Single edits to a nanobody against a heavy metal-associated domain-containing protein

The target was a heavy metal-associated domain-containing protein from Actinomycetes, possibly a single domain of it: MGGSTMCGCHSDAGPVERSVTGLDFVVTGMSCGSCATKVTEAVRGVPGVTDVEVDVATGRLTVAGDVRDADVTAAVSGAGYATTRS

The starting binder was this nanobody, numbered sequentially along its chain: QVKLEESGGGLVQAGGSLRLSCAASERSDSIYAMAWFRQAPGAEREFVAVIKWRDGSTYYADSVKGRFTISRDNAKVTVYLQMNNLKREDTAVYFCAVILFRRSGTRYRMRDYWGQGTQVTVSS

The predicted pose of the binder on its target:
């Protein structure tokens, strides 16, 4: 009961995520390391990007920086892949 | 923690030369590229030169082509910038940057890291 401002009665109050400035996307058709490299390089080329992470197991793309969804989507499309905002 | 150690800045007369160095605390196989940028007083930071780590290919800003040479020492994980025929317009704080590309399982990450900068002053 007591002092639970940081931790509630539920143990999943989770730590603060560092990716609050990141944009999350799902990239379709990305199933291998060479696909991940292509997407990562394409997105890295967008002005304002500071950090790019891709997970080929889930198709997740996370982009940090002063960037717009449209710029990221265009870069991924230029690399030959489709995205949706997650 | 990525650390970049820049050195070689200083005061030099126009027409002179300086050599900048930047050592990274990372494994060589994590480095995608290393680069130099500069920022003059009252100006935006501008690209100077980049070297891709795997194949050693280089690219230069038009303003420094033929005068500056970027090179690397793979074993020391160090990038250099040889600056010849320096001009007053080259006066700036020079920043080293490293672009890391890492894999962890199915995750791939590319991220930039920046040094603190070293002052280059070209006097008349």
């Amino acid at each position: 009961m007591g002092g639970s401002t940081m931790c509630g009665c539920h143990s999943d109050a989770g730590p603060v995520e560092r990716s609050v400035t990141g944009l999350d996307f799902v990239v379709t058709g990305m199933s291998c390391g060479s696909c991940a490299t292509k997407v990562t390089e394409a997105v890295r080329g967008v002005p304002g990007v500071t950090d790019v992470e891709v997970d080929v197991a889930t198709g997740r793309l996370t982009v940090a920086g002063d960037v717009r969804d449209a710029d990221v989507t265009a870069a991924v499309s230029g690399a030959g892949y489709a995205t949706t905002r997650s | 923690q990525v650390k970049l150690e820049e050195s070689g800045g200083g005061l030099v007369q126009a027409g002179g030369s300086l050599r900048l160095s930047c050592a990274a605390s990372e494994r060589s196989d994590s480095i995608y590229a290393m680069a130099w940028f500069r920022q003059a007083p009252g100006a935006e930071r501008e690209f100077v030169a980049v070297i891709k780590w795997r194949d050693g290919s280089t690219y230069y800003a038009d303003s420094v082509k033929g005068r500056f040479t970027i090179s690397r020492d793979n074993a020391k994980v160090t990038v250099y910038l040889q600056m010849n025929n320096l001009k007053r317009e080259d006066t700036a704080v020079y920043f080293c940057a490293v672009i890391l590309f890492r894999r962890s399982g199915t995750r791939y990450r590319m991220r930039d890291y920046w040094g603190q900068g070293t002052q280059v002053t070209v006097s008349s």

Every structure and binding outcome here was predicted by computation, and none was measured.

The first variant carried M110→Q in the binder's CDR3, and its predicted binding was far weaker than that of its parent, the starting design. M110 had rested against the target's helical residues T40 and R44 while its backbone hydrogen-bonded to that of V52. The variant could not be placed reliably, but a polar amide was probably a poor substitute for methionine's nonpolar packing.

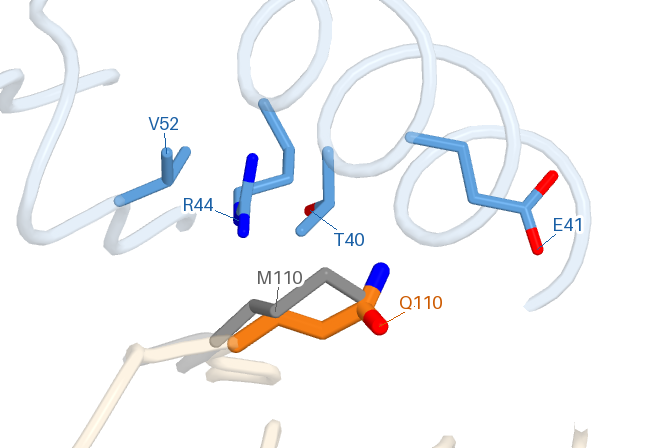
M110→Q overlaid on the parent's pose near target T40, E41, R44 and V52, with the old side chain gray, the new one orange and target residues blue. The close-ups each come from a single predicted structure, whose polar contacts are dashed; the discussion ignores those that don't recur across predictions.

For Y108→I, also in CDR3, the prediction was that binding stayed about the same. The tyrosine had lain against target G33, A36 and V56. In a shifted pose, isoleucine met A36 and T40 and preserved the backbone hydrogen bond to V54, while binder M110 and D112 reached target E41 and T50, respectively. An aliphatic group apparently served here too, but the edit was not kept.

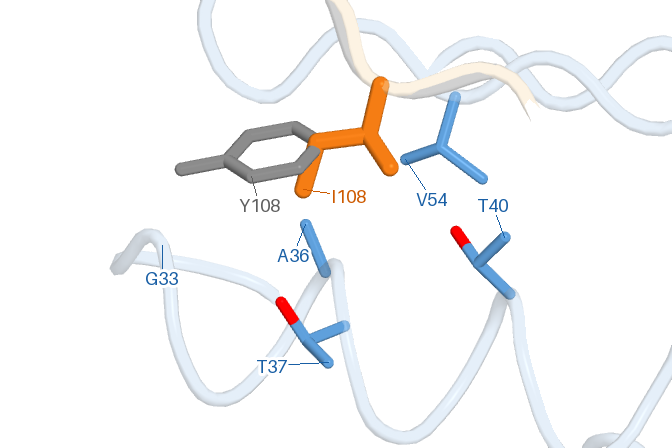
Y108→I with target G33, A36, T37, T40 and V54, the parent overlaid on the new pose.

The D112→T variant, in CDR3, was expected to bind more strongly than the parent. The aspartate's salt bridge to target R44 gave way to a hydrogen bond, and the threonine also hydrogen-bonded to the target's T50 backbone and, through its own backbone, to D51. The pose shifted: binder R109 traded target D51 for E53, binder R102 paired with target E17, and binder R111 reached the backbone of target R18. Removing a negative charge near D51 may have helped. This variant became the parent.

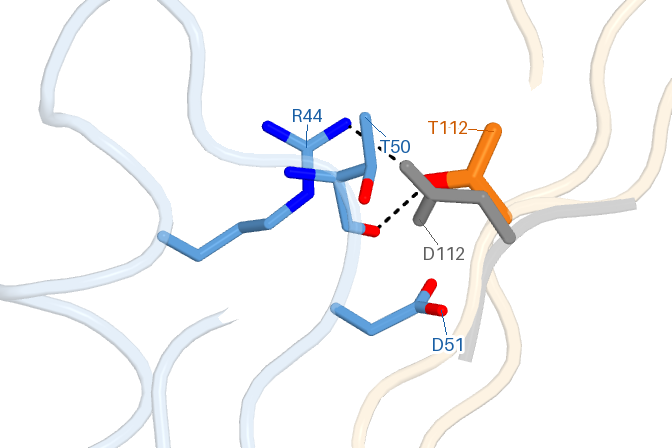
D112→T with target R44, T50 and D51, the parent overlaid on the new pose.

Against this parent, Y113→R in CDR3 gave weaker predicted binding. The tyrosine had only grazed target E17, whereas arginine formed a salt bridge with target D51. Binder Y32 and R109 also gained polar contacts with target E41 and E17, respectively, although binder R111 lost its hydrogen bond to the target's S19 backbone. These largely favorable changes did not explain the decline.

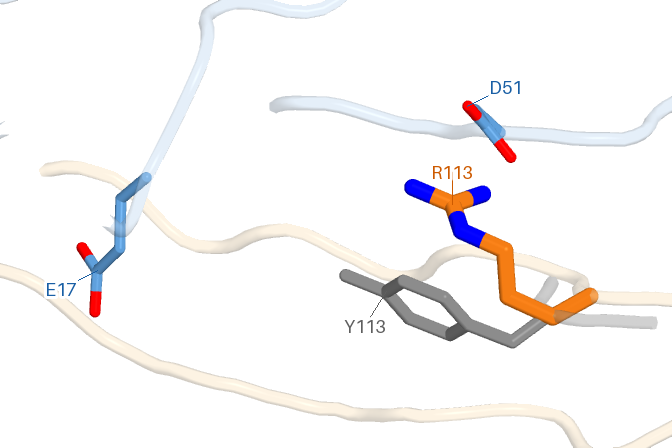
Y113→R with target E17 and D51.

With Y113→E at the same position, the modelled result was far weaker binding. Glutamate found no stable partner, and binder R111 lost both its salt bridge to target D51 and its bond to the S19 backbone. Repulsion from the target's nearby acids was plausible, though the decline with either charge suggested a broader preference for a neutral or aromatic residue. Tyrosine was retained.

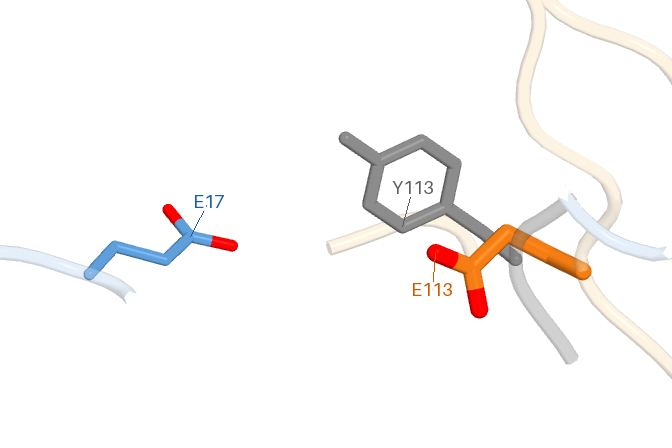
Y113→E with target E17.

The Y32→F variant, in CDR1, was expected to bind far more weakly than the parent. Both rings lay against E41 on the target helix, but binder R111 lost its salt bridge to target D51 in the variant. The tyrosine hydroxyl may have suited this charged surface, although the local contacts did not account for so large an effect.

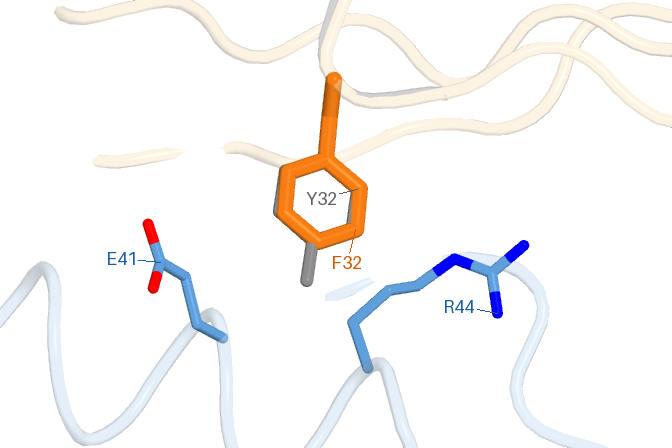
Y32→F with target E41 and R44, the parent overlaid on the new pose.

Compared with the parent, Y108→R in CDR3 was far weaker in predicted binding. The tyrosine had covered target G33, A36 and V56, and no dependable pose emerged for arginine. Given the earlier tolerance of isoleucine, this patch of small, nonpolar residues seemed to need a hydrophobic partner and to offer little compensation for burying a charge.

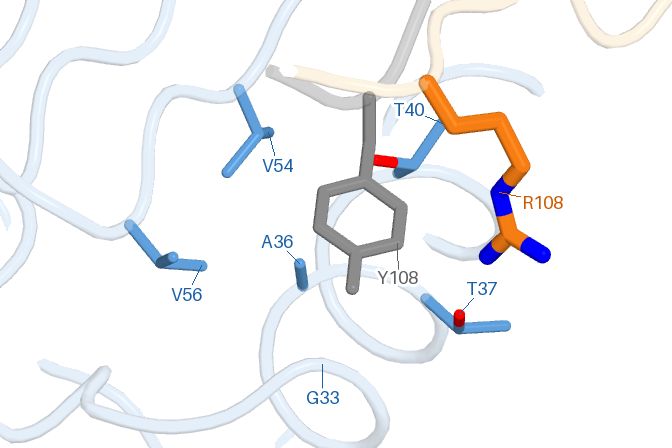
Y108→R overlaid on the parent's pose, with target G33, A36, T37, T40, V54 and V56.

For I99→Q in CDR3, the prediction was weaker binding. Isoleucine had leaned on target R44, and glutamine hydrogen-bonded to it instead. Binder Y32 gained contact with R44, but binder T112 lost its hydrogen bond there, F101 left target T37, and R111 lost its salt bridge to target D51. The new polar contact may have come at the expense of existing ones.

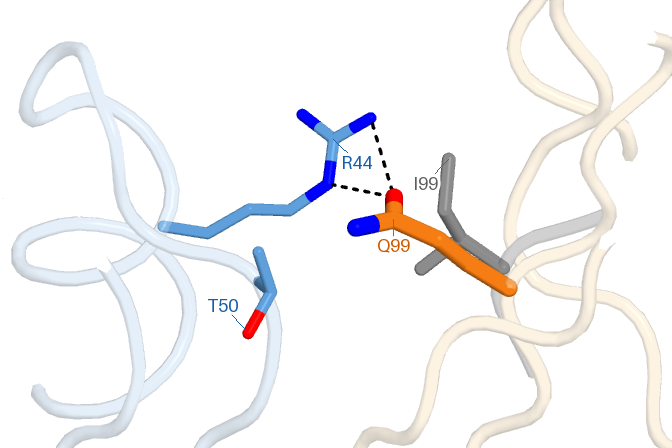
I99→Q with target R44 and T50.

The T106→K variant, in CDR3, was expected to show far weaker binding than the parent. Lysine preserved the backbone hydrogen bond to target V56 and the packing against V56 and A57, but lost threonine's hydrogen bond to target D55. Despite its opposite charge, it formed no salt bridge with that aspartate, which suggested that a short hydroxyl side chain fitted the geometry better.

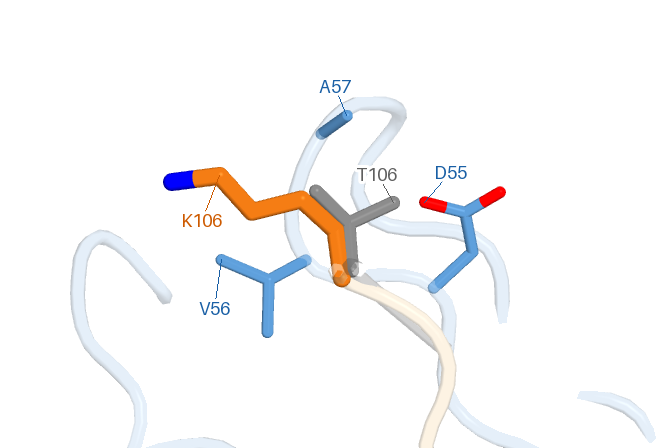
T106→K with target D55, V56 and A57.

Relative to the parent, F101→I in CDR3 gave far weaker computed binding. The phenyl ring had sat against T37 and T40 on the target helix, and the variant's placement was too uncertain to interpret. Hydrophobicity alone appeared insufficient, perhaps because the shorter, branched isoleucine lacked the reach and flat face of a ring.

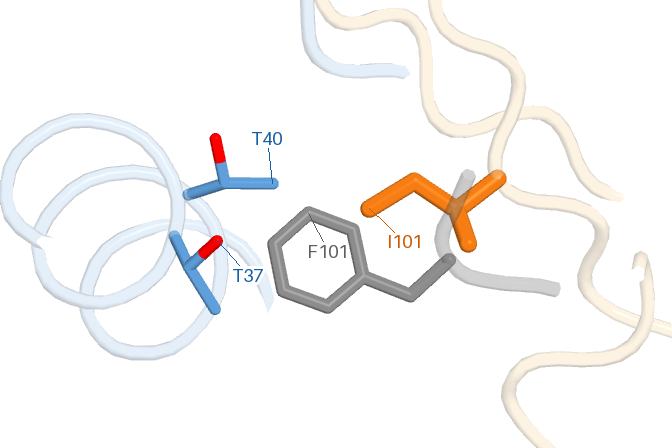
F101→I with target T37 and T40.

In the case of R107→Y in CDR3, the modelled binding was far weaker. Arginine had formed a salt bridge with target E53 and lain alongside D55, on an acidic strand. Tyrosine could not supply that charge pairing, a possible cause of the decline, but the variant gave no trustworthy pose in which to examine it. The parent still carried only D112→T.

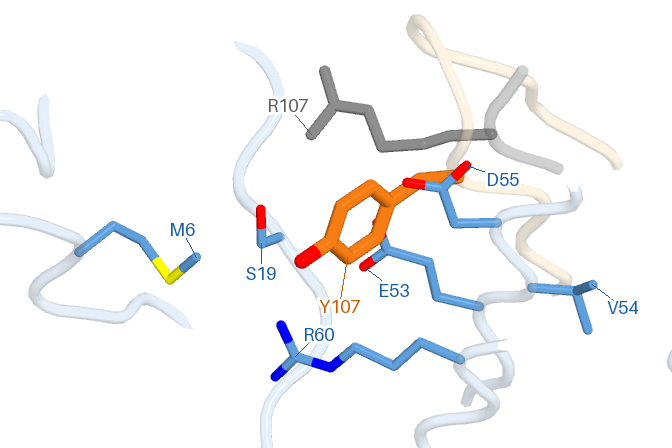
R107→Y overlaid on the parent's pose, with target residues including E53, V54, D55 and R60.

The R111→L variant, in CDR3, was expected to bind more strongly than the parent. Arginine had made salt bridges with target E17 and D51, hydrogen-bonded to the R18 and S19 backbones, and touched V20. Leucine simply rested against R18 and D51. Binder R109 and T112 gained hydrogen bonds to target R18, and M110 reached target E41, while R109 lost its salt bridge to target E53 and F101 left target T37 and T40. Exposed salt bridges often yield little net energy, and the smaller leucine may have let its neighbors settle more favorably. The edit was carried forward.

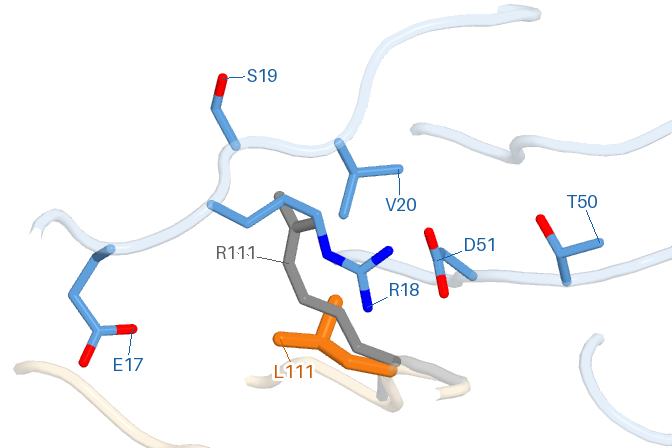
R111→L with target E17, R18, S19, V20, T50 and D51.

Set against the new parent, I99→Y in CDR3 was about equivalent in predicted binding. Tyrosine lay against target R44 as isoleucine had, while binder M110 lost contact with target E41. Together with the glutamine result, this suggested that the position favored a nonpolar surface against the arginine, whether aliphatic or aromatic. Isoleucine was retained.

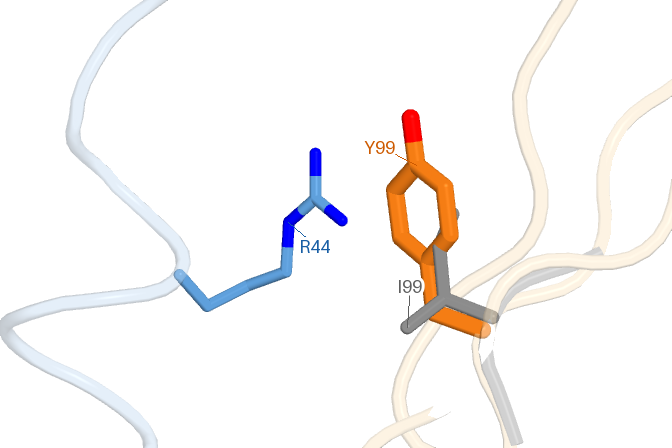
I99→Y with target R44.

For T106→S in CDR3, the prediction was essentially unchanged binding. Serine gave up packing against target V56 but kept the backbone bond to it, the contact with A57 and the hydrogen bond to D55. In light of the lysine variant, the hydroxyl seemed to matter more than threonine's methyl group. The parent stayed as it was.

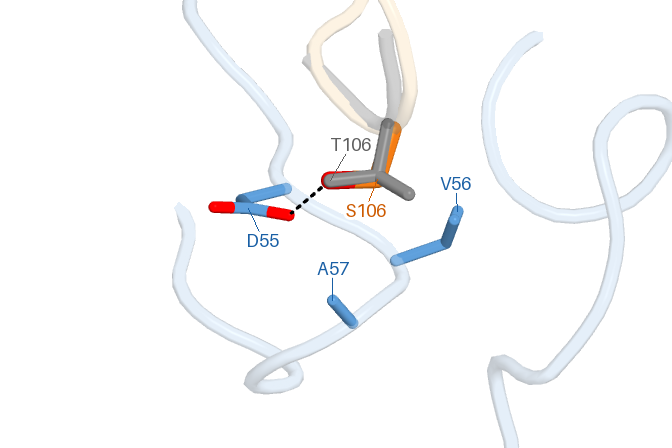
T106→S with target D55, V56 and A57.

The F101→Y variant, in CDR3, was expected to show stronger binding than the parent. Since R111→L, the phenylalanine had only brushed target E41. Tyrosine both pressed against that glutamate and hydrogen-bonded to it, while binder Y32 gained contact with target R44 and binder Y113 lost contact with target R18. The hydroxyl probably gave a loosely engaged ring a polar anchor on the helix. This variant became the parent.

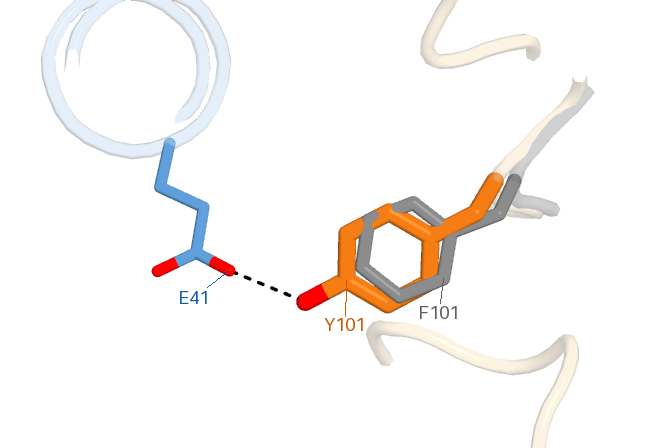
F101→Y with target E41.

Beside that parent, R107→W in CDR3 was about equivalent in computed binding. Arginine by now touched only target D55, whereas tryptophan spread across E53, V54 and D55. Binder R109 regained its salt bridge to target E53 but lost its bond to the R18 backbone, binder Y113 returned to target R18, and binder T106 lost its packing against target V56. The contrast with R107→Y might have reflected the larger ring, or a parent in which R107 no longer paired with E53. The edit was not kept.

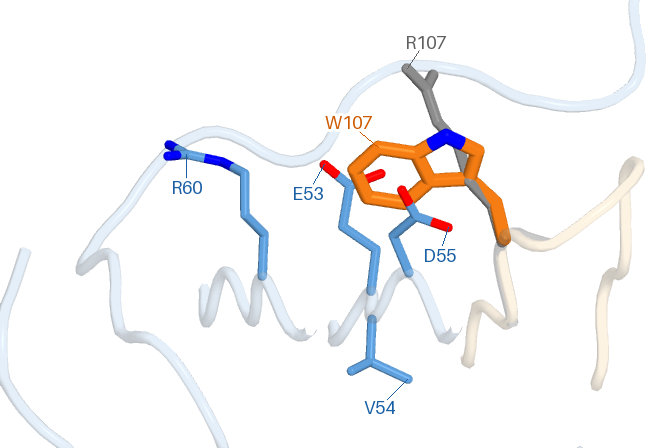
R107→W with target E53, V54, D55 and R60.

The T106→S variant, made this time from the parent containing Y101, was expected to bind on par with it. Serine again maintained the hydrogen bonds to target D55 and the V56 backbone, along with the contact with A57, and lost only the packing against V56. The methyl group thus appeared dispensable in both backgrounds, and threonine remained.

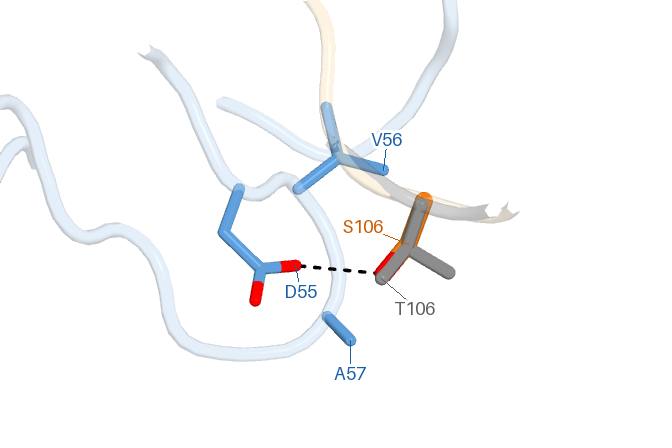
T106→S with target D55, V56 and A57.

The best design overall combined D112→T, R111→L and F101→Y, had a confidently modelled interface, and was predicted to bind far more strongly than the starting nanobody: QVKLEESGGGLVQAGGSLRLSCAASERSDSIYAMAWFRQAPGAEREFVAVIKWRDGSTYYADSVKGRFTISRDNAKVTVYLQMNNLKREDTAVYFCAVILYRRSGTRYRMLTYWGQGTQVTVSS

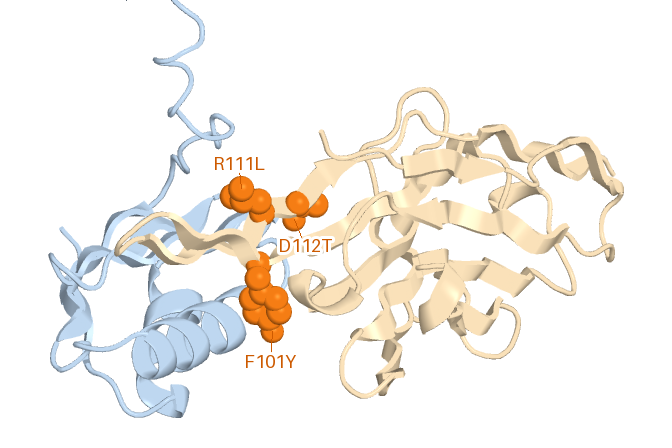
The final complex, with the target pale blue, the binder pale orange and the side chains that differ from the start as orange spheres.

Taken together, the predictions favored a binder whose CDR3 ran along the target's strand, with the backbones of binder residues 106, 108 and 110 hydrogen-bonded to target V56, V54 and V52. Along this stretch they favored a small hydroxyl side chain at 106 for target D55, tyrosine or isoleucine at 108 for the patch around target A36, and methionine at 110 against target T40 and R44. Near target D51, leucine at 111 and threonine at 112 were preferred to the original charged residues. Facing the helix, the preferences were tyrosine at 32 and 101 beside target E41, and isoleucine or tyrosine at 99 against target R44.

The predictions disfavored glutamine at binder positions 99 and 110, lysine at 106, arginine at 108, either charge at 113, and removal of the hydroxyl at 32 or the ring at 101. At 107, tryptophan was tolerated in a later parent, but tyrosine was costly while the arginine still paired with target E53. Although this face of the target was rich in acidic residues, added positive charge never improved predicted binding, and the gains came from neutral side chains that packed or hydrogen-bonded against it.